# Nanobody swaps against a plasmid stabilization system protein

The target is a plasmid stabilization system protein from the Microgenomates group: MIKKFYYSSQFEKNFSKLEKNLRTEAIEELNSFAENPEQTHYRIHPLRKKFSGWFSMTISPDLLIIFKFTKADHSAVLVHNIGTHEIYLN

The starting nanobody, numbered sequentially along its chain, is: EVQLVESGGGLVQPGGSLRLSCAASGFTFSIYLIAWFRQAPGKEREGVSGIQTILGSTYYADSVKGRFTISSDNAKNTVYLQMNSLRPEDTAVYYCARLFLNFGRGLRTEDADYWGKGTLVTVSS

Folding the sequences together gives this model.
């Protein structure tokens, strides 16, 4: 179970630019991930190369979140960014 | 800067009602949970009620269920706590807090990263 999320300033900035339906979907998926990570597992993929150690979570076909675990027991998450596949360029 | 400003506290007789307001600024309101905690003299701060602002899901402590109602006005970045059927044991300083994430039935002080200064509610017997 995830006990805590930390949101980066980059995430908050990009989240606030989204239309309401996408903001709602993103929060719903984060809540589902926190309550039952097993049920959201298929939306989560480890990233490679310069994002090694990070994960993506697919919210919709063109929207994903990049995050990492900040505790060894996976109880805390840093939510780094949200957006299209362009966010891999940073 | 993150700010949470409580208002609406006061003196009320048992059985009366008060409405507390928490005006939020300096952050993206829709990401967070906003919750009310209270602290009575000689007691630890305890969770009262919370709302996830964009989803509308709510939490109530057992001691206030059926008497208190939490709501939000997202256009005003404001959370309200309607307190009905007040009892002397509801006397406390009420604090508004911002929480990262809290699902299910619990509100814990360690999950809050910003607090208001509080508003005093006194229910005189």
């Amino acid at each position: 179970m995830i006990k805590k999320f930390y949101y980066s300033s980059q995430f908050e900035k990009n989240f606030s630019k989204l239309e309401k339906n996408l903001r709602t979907e993103a929060i719903e998926e984060l809540n589902s991930f926190a309550e039952n990570p097993e049920q959201t597992h298929y939306r989560i993929h480890p990233l490679r190369k310069k994002f090694s150690g990070w994960f993506s979570m697919t919210i919709s076909p063109d929207l994903l979140i990049i995050f990492k675990f900040t505790k060894a027991d996976h109880s805390a998450v840093l939510v780094h960014n949200i957006g299209t596949h362009e966010i891999y360029l940073n | 800067e993150v700010q949470l400003v409580e208002s609406g506290g006061g003196l009320v007789q048992p059985g009366g009602s008060l409405r507390l307001s928490c005006a939020a600024s300096g952050f993206t309101f829709s990401i967070y949970l906003i919750a009310w905690f209270r602290q009575a003299p000689g007691k630890e701060r305890e969770g009262v009620s919370g709302i996830q602002t964009i989803l509308g899901s709510t939490y109530y402590a057992d001691s206030v269920k059926g008497r208190f109602t939490i709501s939000s006005d997202n256009a005003k970045n404001t959370v309200y706590l309607q307190m009905n059927s007040l009892r002397p044991e509801d006397t406390a300083v009420y604090y508004c807090a911002r929480l990262f994430l809290n699902f299910g039935r619990g509100l814990r002080t360690e999950d809050a990263d910003y607090w208001g200064k509080g508003t005093l509610v006194t229910v005189s017997s």

All structures and binding outcomes here are computed by a model, and none is measured in the lab.

## T28M

T28M is expected to reduce affinity relative to the starting design, our first baseline. The binder's T28, in CDR1, rests against target F15. Methionine is longer and has no hydroxyl, so it may fit poorly here, but the mutant's placement is too uncertain to show how.

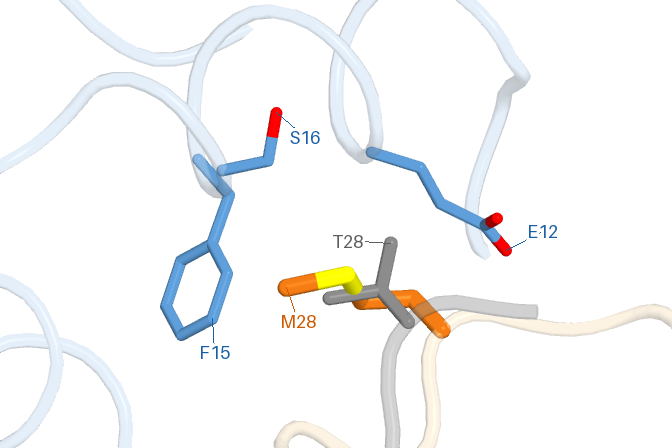
T28M near target E12, F15 and S16, with the old side chain gray, the new one orange and target residues blue. In every panel, a dashed line is a polar contact in that particular model; some don't hold up in repeat predictions, and the text doesn't count them.

## S30A+L55W

Predicted affinity is much lower with S30A+L55W. In the baseline, CDR1's S30 only grazes target F15, R23 and I27, while CDR2's L55 lies against target I27 and E28. Tryptophan could crowd that helix, but with two swaps and no reliable model of the complex, neither can be singled out.

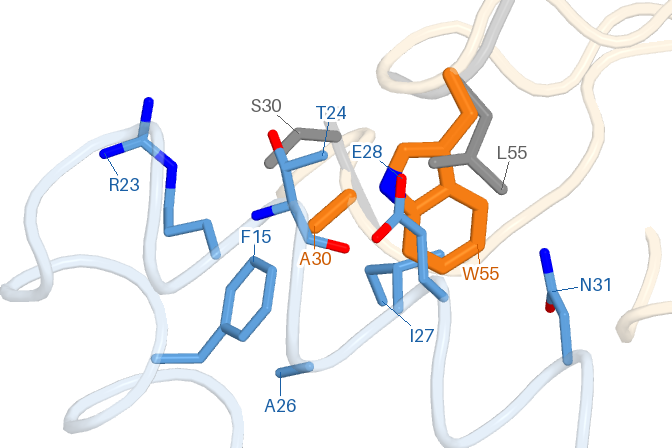
S30A+L55W laid onto the baseline's pose, near target F15, R23, I27 and E28.

## L101Y

With L101Y, computed binding stays about level. CDR3's L101 brushes target I2, K3, F5 and A34, and tyrosine is similarly loose against K3 and K4. The ring apparently finds nothing firm to rest on, so the baseline stays.

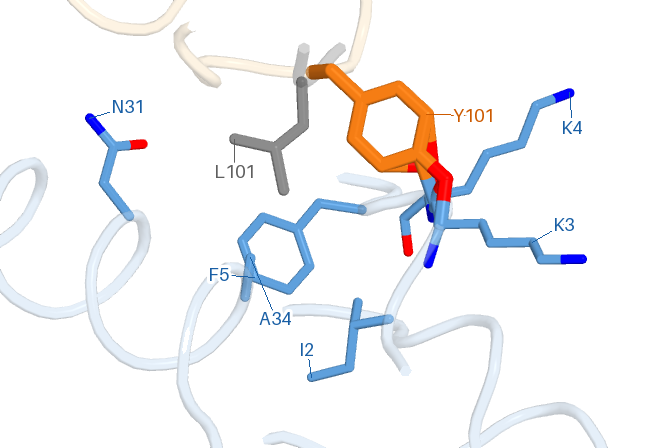
L101Y near target I2, K3, K4, F5 and A34.

## F100I

The F100I mutant underperforms in silico. F100, in CDR3, lies along the target strand at K4, F5 and Y7. A flat ring may cover this surface better than short, branched isoleucine, although the model cannot place the mutant with confidence.

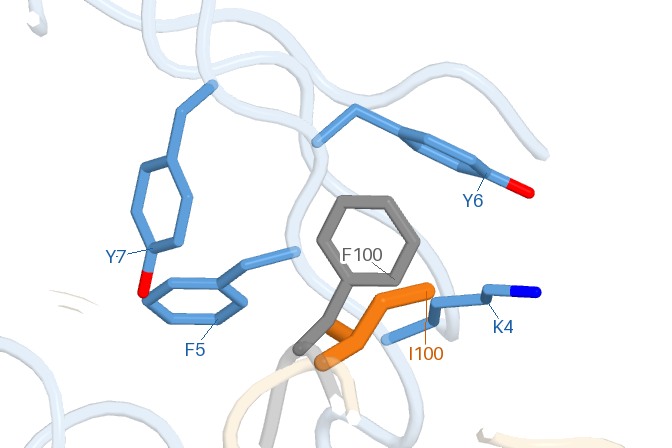
F100I laid onto the baseline's pose, beside target K4, F5 and Y7.

## L101M+G104P

Computed binding goes up with L101M+G104P, and this CDR3 pair joins the baseline. Where leucine made only glancing contacts, flexible M101 settles against target I27. G104 skimmed target E35, and P104 has no consistent partner here, though proline may stiffen the loop. Either swap, or both, could account for the gain.

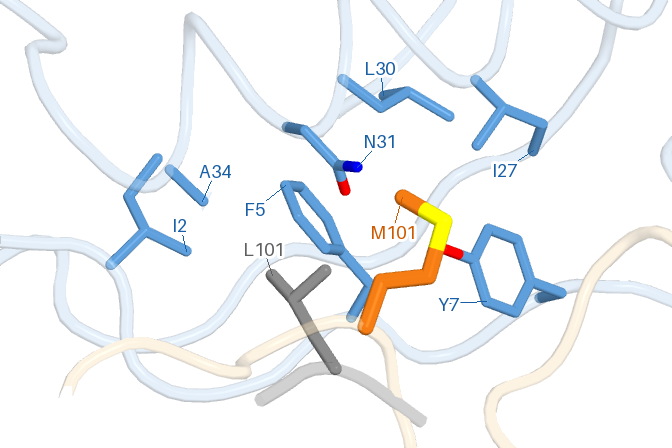
L101M among target I2, F5, I27, N31 and A34.

## I54T

Predicted affinity is lower for I54T. In CDR2, threonine meets the same target residues as isoleucine, R23, T24 and I27, but offers them a smaller, more polar surface. The binder's T28 also loses its contact with target F15. Keeping the same neighbors, it seems, does not guarantee an equally good fit.

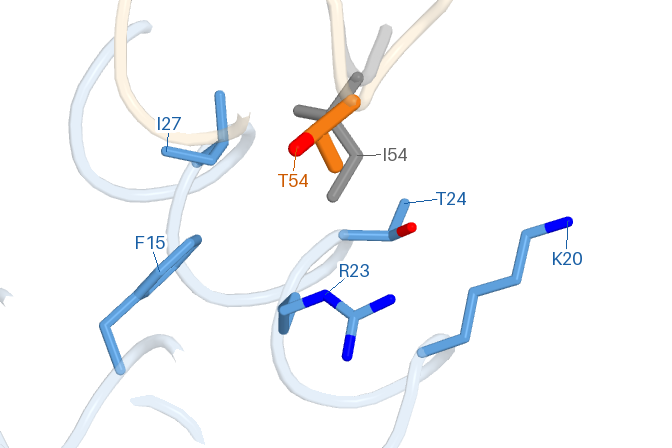
I54T beside target R23, T24 and I27.

## T28N

T28N is expected to reduce affinity sharply. In the current baseline, the binder's T28 hydrogen-bonds to target E12 through both backbone and side chain, and sits against E12 and F15. Asparagine keeps only the F15 contact. Polarity alone appears insufficient, perhaps because the amide cannot reproduce the geometry of threonine's hydroxyl.

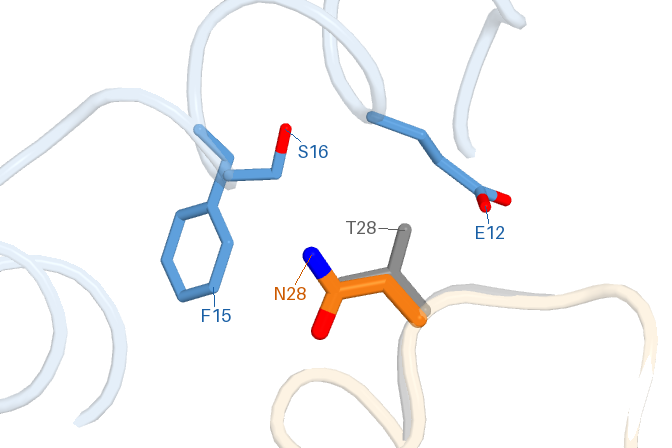
T28N near target E12, F15 and S16.

## L33P

L33P outperforms the baseline in silico and is carried forward. Neither leucine nor proline at this CDR1 position makes lasting contact with the target, so contacts do not explain the result. Proline may restrain the backbone and help present the binder's neighboring I31 and Y32.

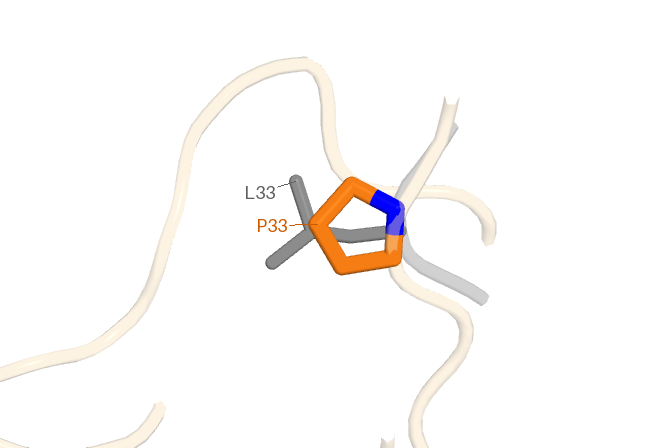
L33P, with no target residue close enough to be drawn.

## Y32W

Computed binding goes down steeply with Y32W. CDR1's Y32 leans on target Y7 and E12 and hydrogen-bonds to E12. Tryptophan retains only Y7, and the binder's T28 also stops packing against E12. The tyrosine hydroxyl probably matters as a partner for that carboxylate, a role the larger ring does not fill.

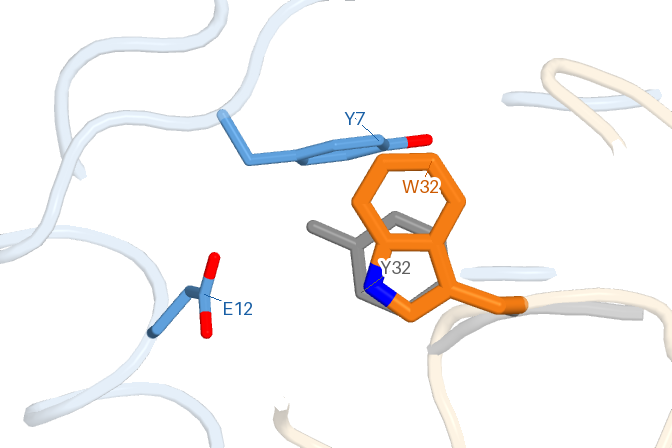
Y32W beside target Y7 and E12.

## T28L

For T28L, predicted affinity is far lower. The baseline's T28 now hydrogen-bonds to target S16 as well as E12. Leucine still touches both, but forms none of those bonds and loses target F15. As with methionine, a larger nonpolar side chain seems a poor match for this partly polar spot.

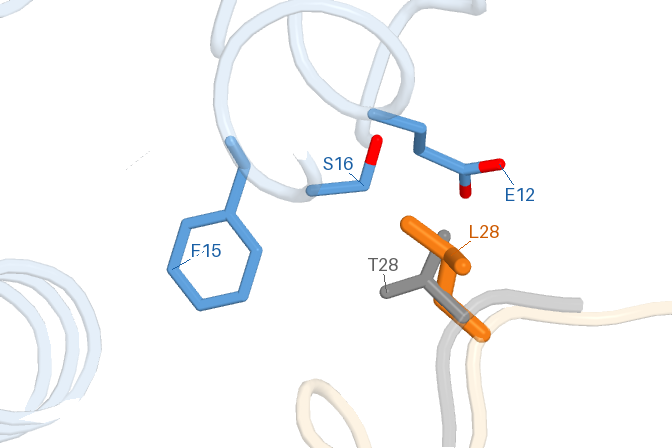
T28L near target E12, F15 and S16.

## T28S

T28S underperforms in silico, though by less than T28L. Serine keeps a side-chain hydrogen bond to target E12, but the backbone bond, the bond to S16 and the packing on E12 and F15 all go. The swaps at binder position 28 together suggest that threonine's methyl adds packing and holds its hydroxyl in place.

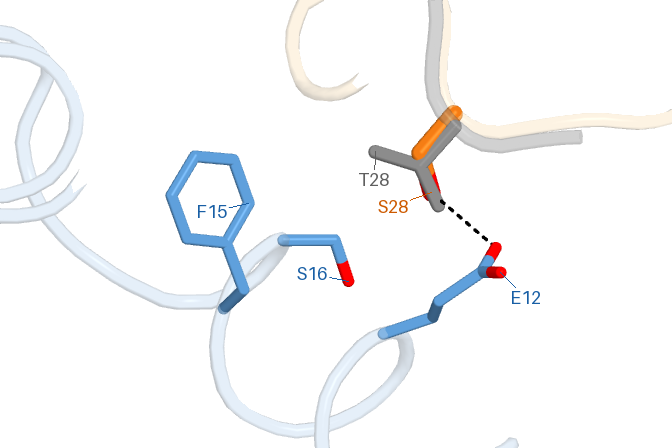
T28S near target E12, F15 and S16.

## I31E

I31E is expected to reduce affinity greatly. CDR1's I31 nestles among target Y7, F11, E12 and F15, a largely aromatic patch. Glutamate would bury a charge there, next to the like charge of E12. That is a plausible cause, though the mutant yields no trustworthy arrangement to inspect.

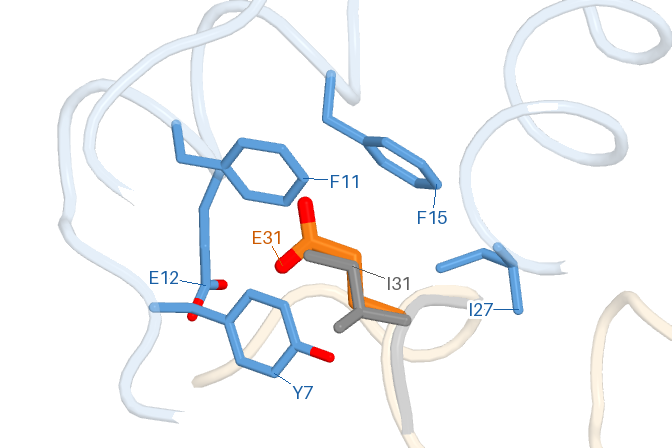
I31E laid onto the baseline's pose, among target Y7, F11, E12 and F15.

## L55F+N102E

With L55F+N102E, computed binding goes down a long way. The baseline has CDR2's L55 against target I27 and E28, and CDR3's N102 against target N31. The mutant cannot be positioned reliably, so ring bulk and added charge both remain possible causes. Both aromatic swaps at binder position 55 fare badly, but each has a companion.

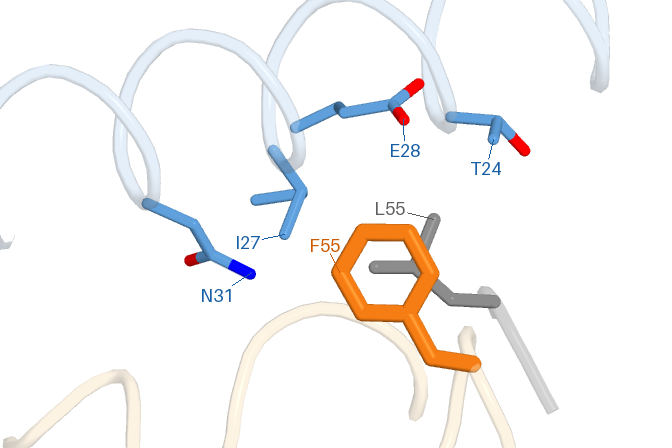
L55F near target T24, I27, E28 and N31.

## Q52S+I54A

Predicted affinity is much lower for Q52S+I54A, which shortens two CDR2 side chains. The binder's Q52 lightly touches target I27 and N31, while its I54 covers target R23, T24 and I27. Losing nonpolar bulk at 54 would agree with I54T, but the mutant's binding mode is unresolved and Q52S may contribute.

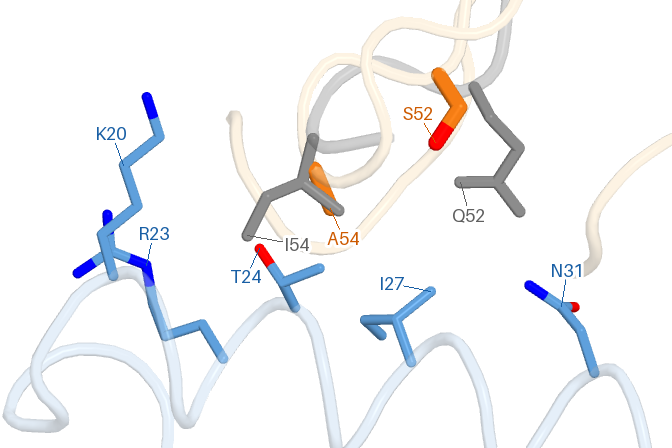
Q52S+I54A near target R23, T24, I27 and N31.

## S30I+I31L

The CDR1 pair S30I+I31L underperforms badly in silico. The binder's I30 presses on target F15 and R23, which serine only skimmed, and its L31 keeps isoleucine's partners, target Y7, F11, E12 and F15. However, the binder's T28 no longer packs against E12. Added bulk or altered branching may shift the loop, but the contacts explain little of so large a drop.

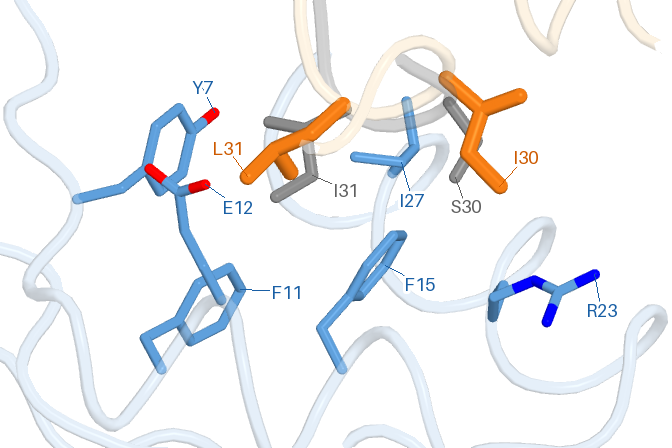
S30I+I31L among target Y7, F11, E12, F15 and R23.

## L55T

L55T leaves predicted affinity essentially unchanged and is not kept. Threonine gives up leucine's packing on target I27 and E28, and merely brushes T24 and E28. Meanwhile the binder's M101 gains contact with target K4 and F5, which may compensate. Binder position 55 appears to tolerate a smaller side chain.

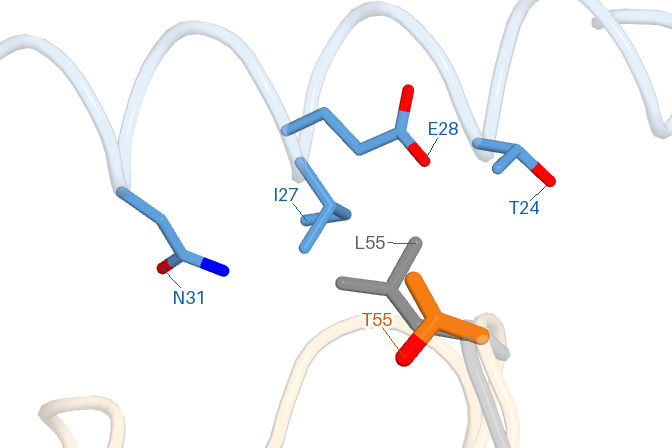
L55T near target T24, I27 and E28.

## F27R

Computed binding goes down markedly with F27R. The binder's F27, in CDR1, hardly reaches target E12, and arginine forms no stable contact. The losses lie elsewhere in the loop: T28 gives up its backbone bond to E12 and its contact with target F15, and Y32 loses its bond to E12. The phenylalanine probably supports CDR1's shape from within.

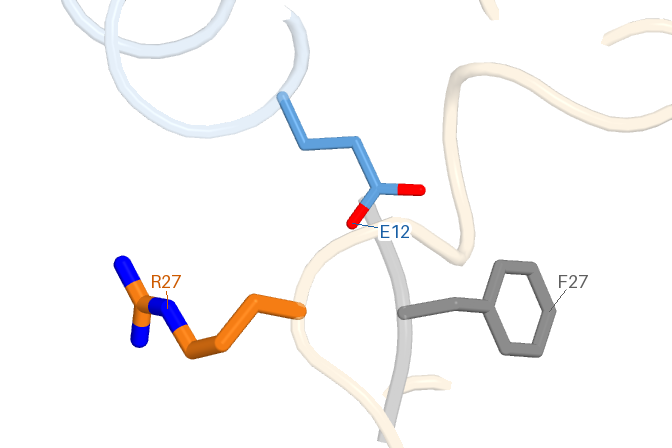
F27R near target E12.

## F100W

F100W is expected to enhance affinity and joins the baseline. By this point the binder's F100 packs only on target K4. Tryptophan spreads across target I2, K3, K4, F5 and A34, and hydrogen-bonds to the backbone of K3. The binder's M101 trades target K3 for A34, and its N102 gains a backbone hydrogen bond to target N31. Taken with F100I, this suggests the site favors a broad ring, with the indole NH adding a donor that phenylalanine lacks.

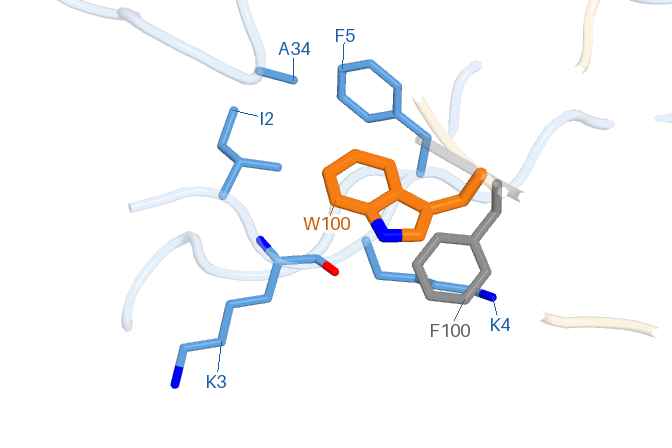
F100W beside target I2, K3, K4, F5 and A34.

## The resulting design

The best design overall is L33P+F100W+L101M+G104P. Its predicted affinity is far higher than the starting nanobody's, and its interface is modelled with confidence.

Its sequence is: EVQLVESGGGLVQPGGSLRLSCAASGFTFSIYPIAWFRQAPGKEREGVSGIQTILGSTYYADSVKGRFTISSDNAKNTVYLQMNSLRPEDTAVYYCARLWMNFPRGLRTEDADYWGKGTLVTVSS

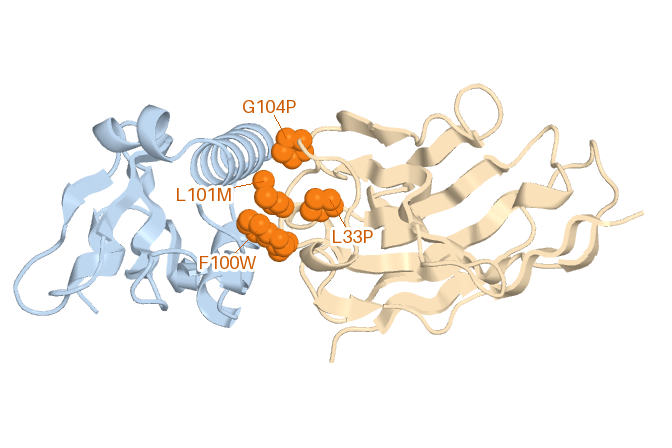
The final complex, with the target pale blue, the binder pale orange and the side chains that differ from the start as orange spheres.

## What this target wants from a binder

In CDR1, the predictions favor precise partners for the target helix bearing E12 and F15. Threonine at binder position 28 combines hydrogen bonding with compact packing, and tyrosine at 32 bonds to E12 while resting on target Y7. Isoleucine at 31 fills the aromatic patch formed by target Y7, F11 and F15.

In CDR2, they favor a branched hydrophobe at binder position 54, against target R23, T24 and I27. Position 55 accepts leucine or threonine.

In CDR3, they favor tryptophan at binder position 100, covering the target's N-terminal residues and bonding to the K3 backbone. The binder's M101, N102 and P104 meet target A34, N31 and E35 respectively, though M101 and P104 earn their credit only as a pair. Residues with little or no target contact also count: the binder's F27 and P33 are both favored, probably for shaping CDR1.

The predictions argue against replacing the binder's F27, T28 or Y32, putting a negative charge at 31, or shrinking 54 or 100. Aromatic rings at 55 and extra bulk at 30 also deserve caution, although the evidence comes only from paired swaps.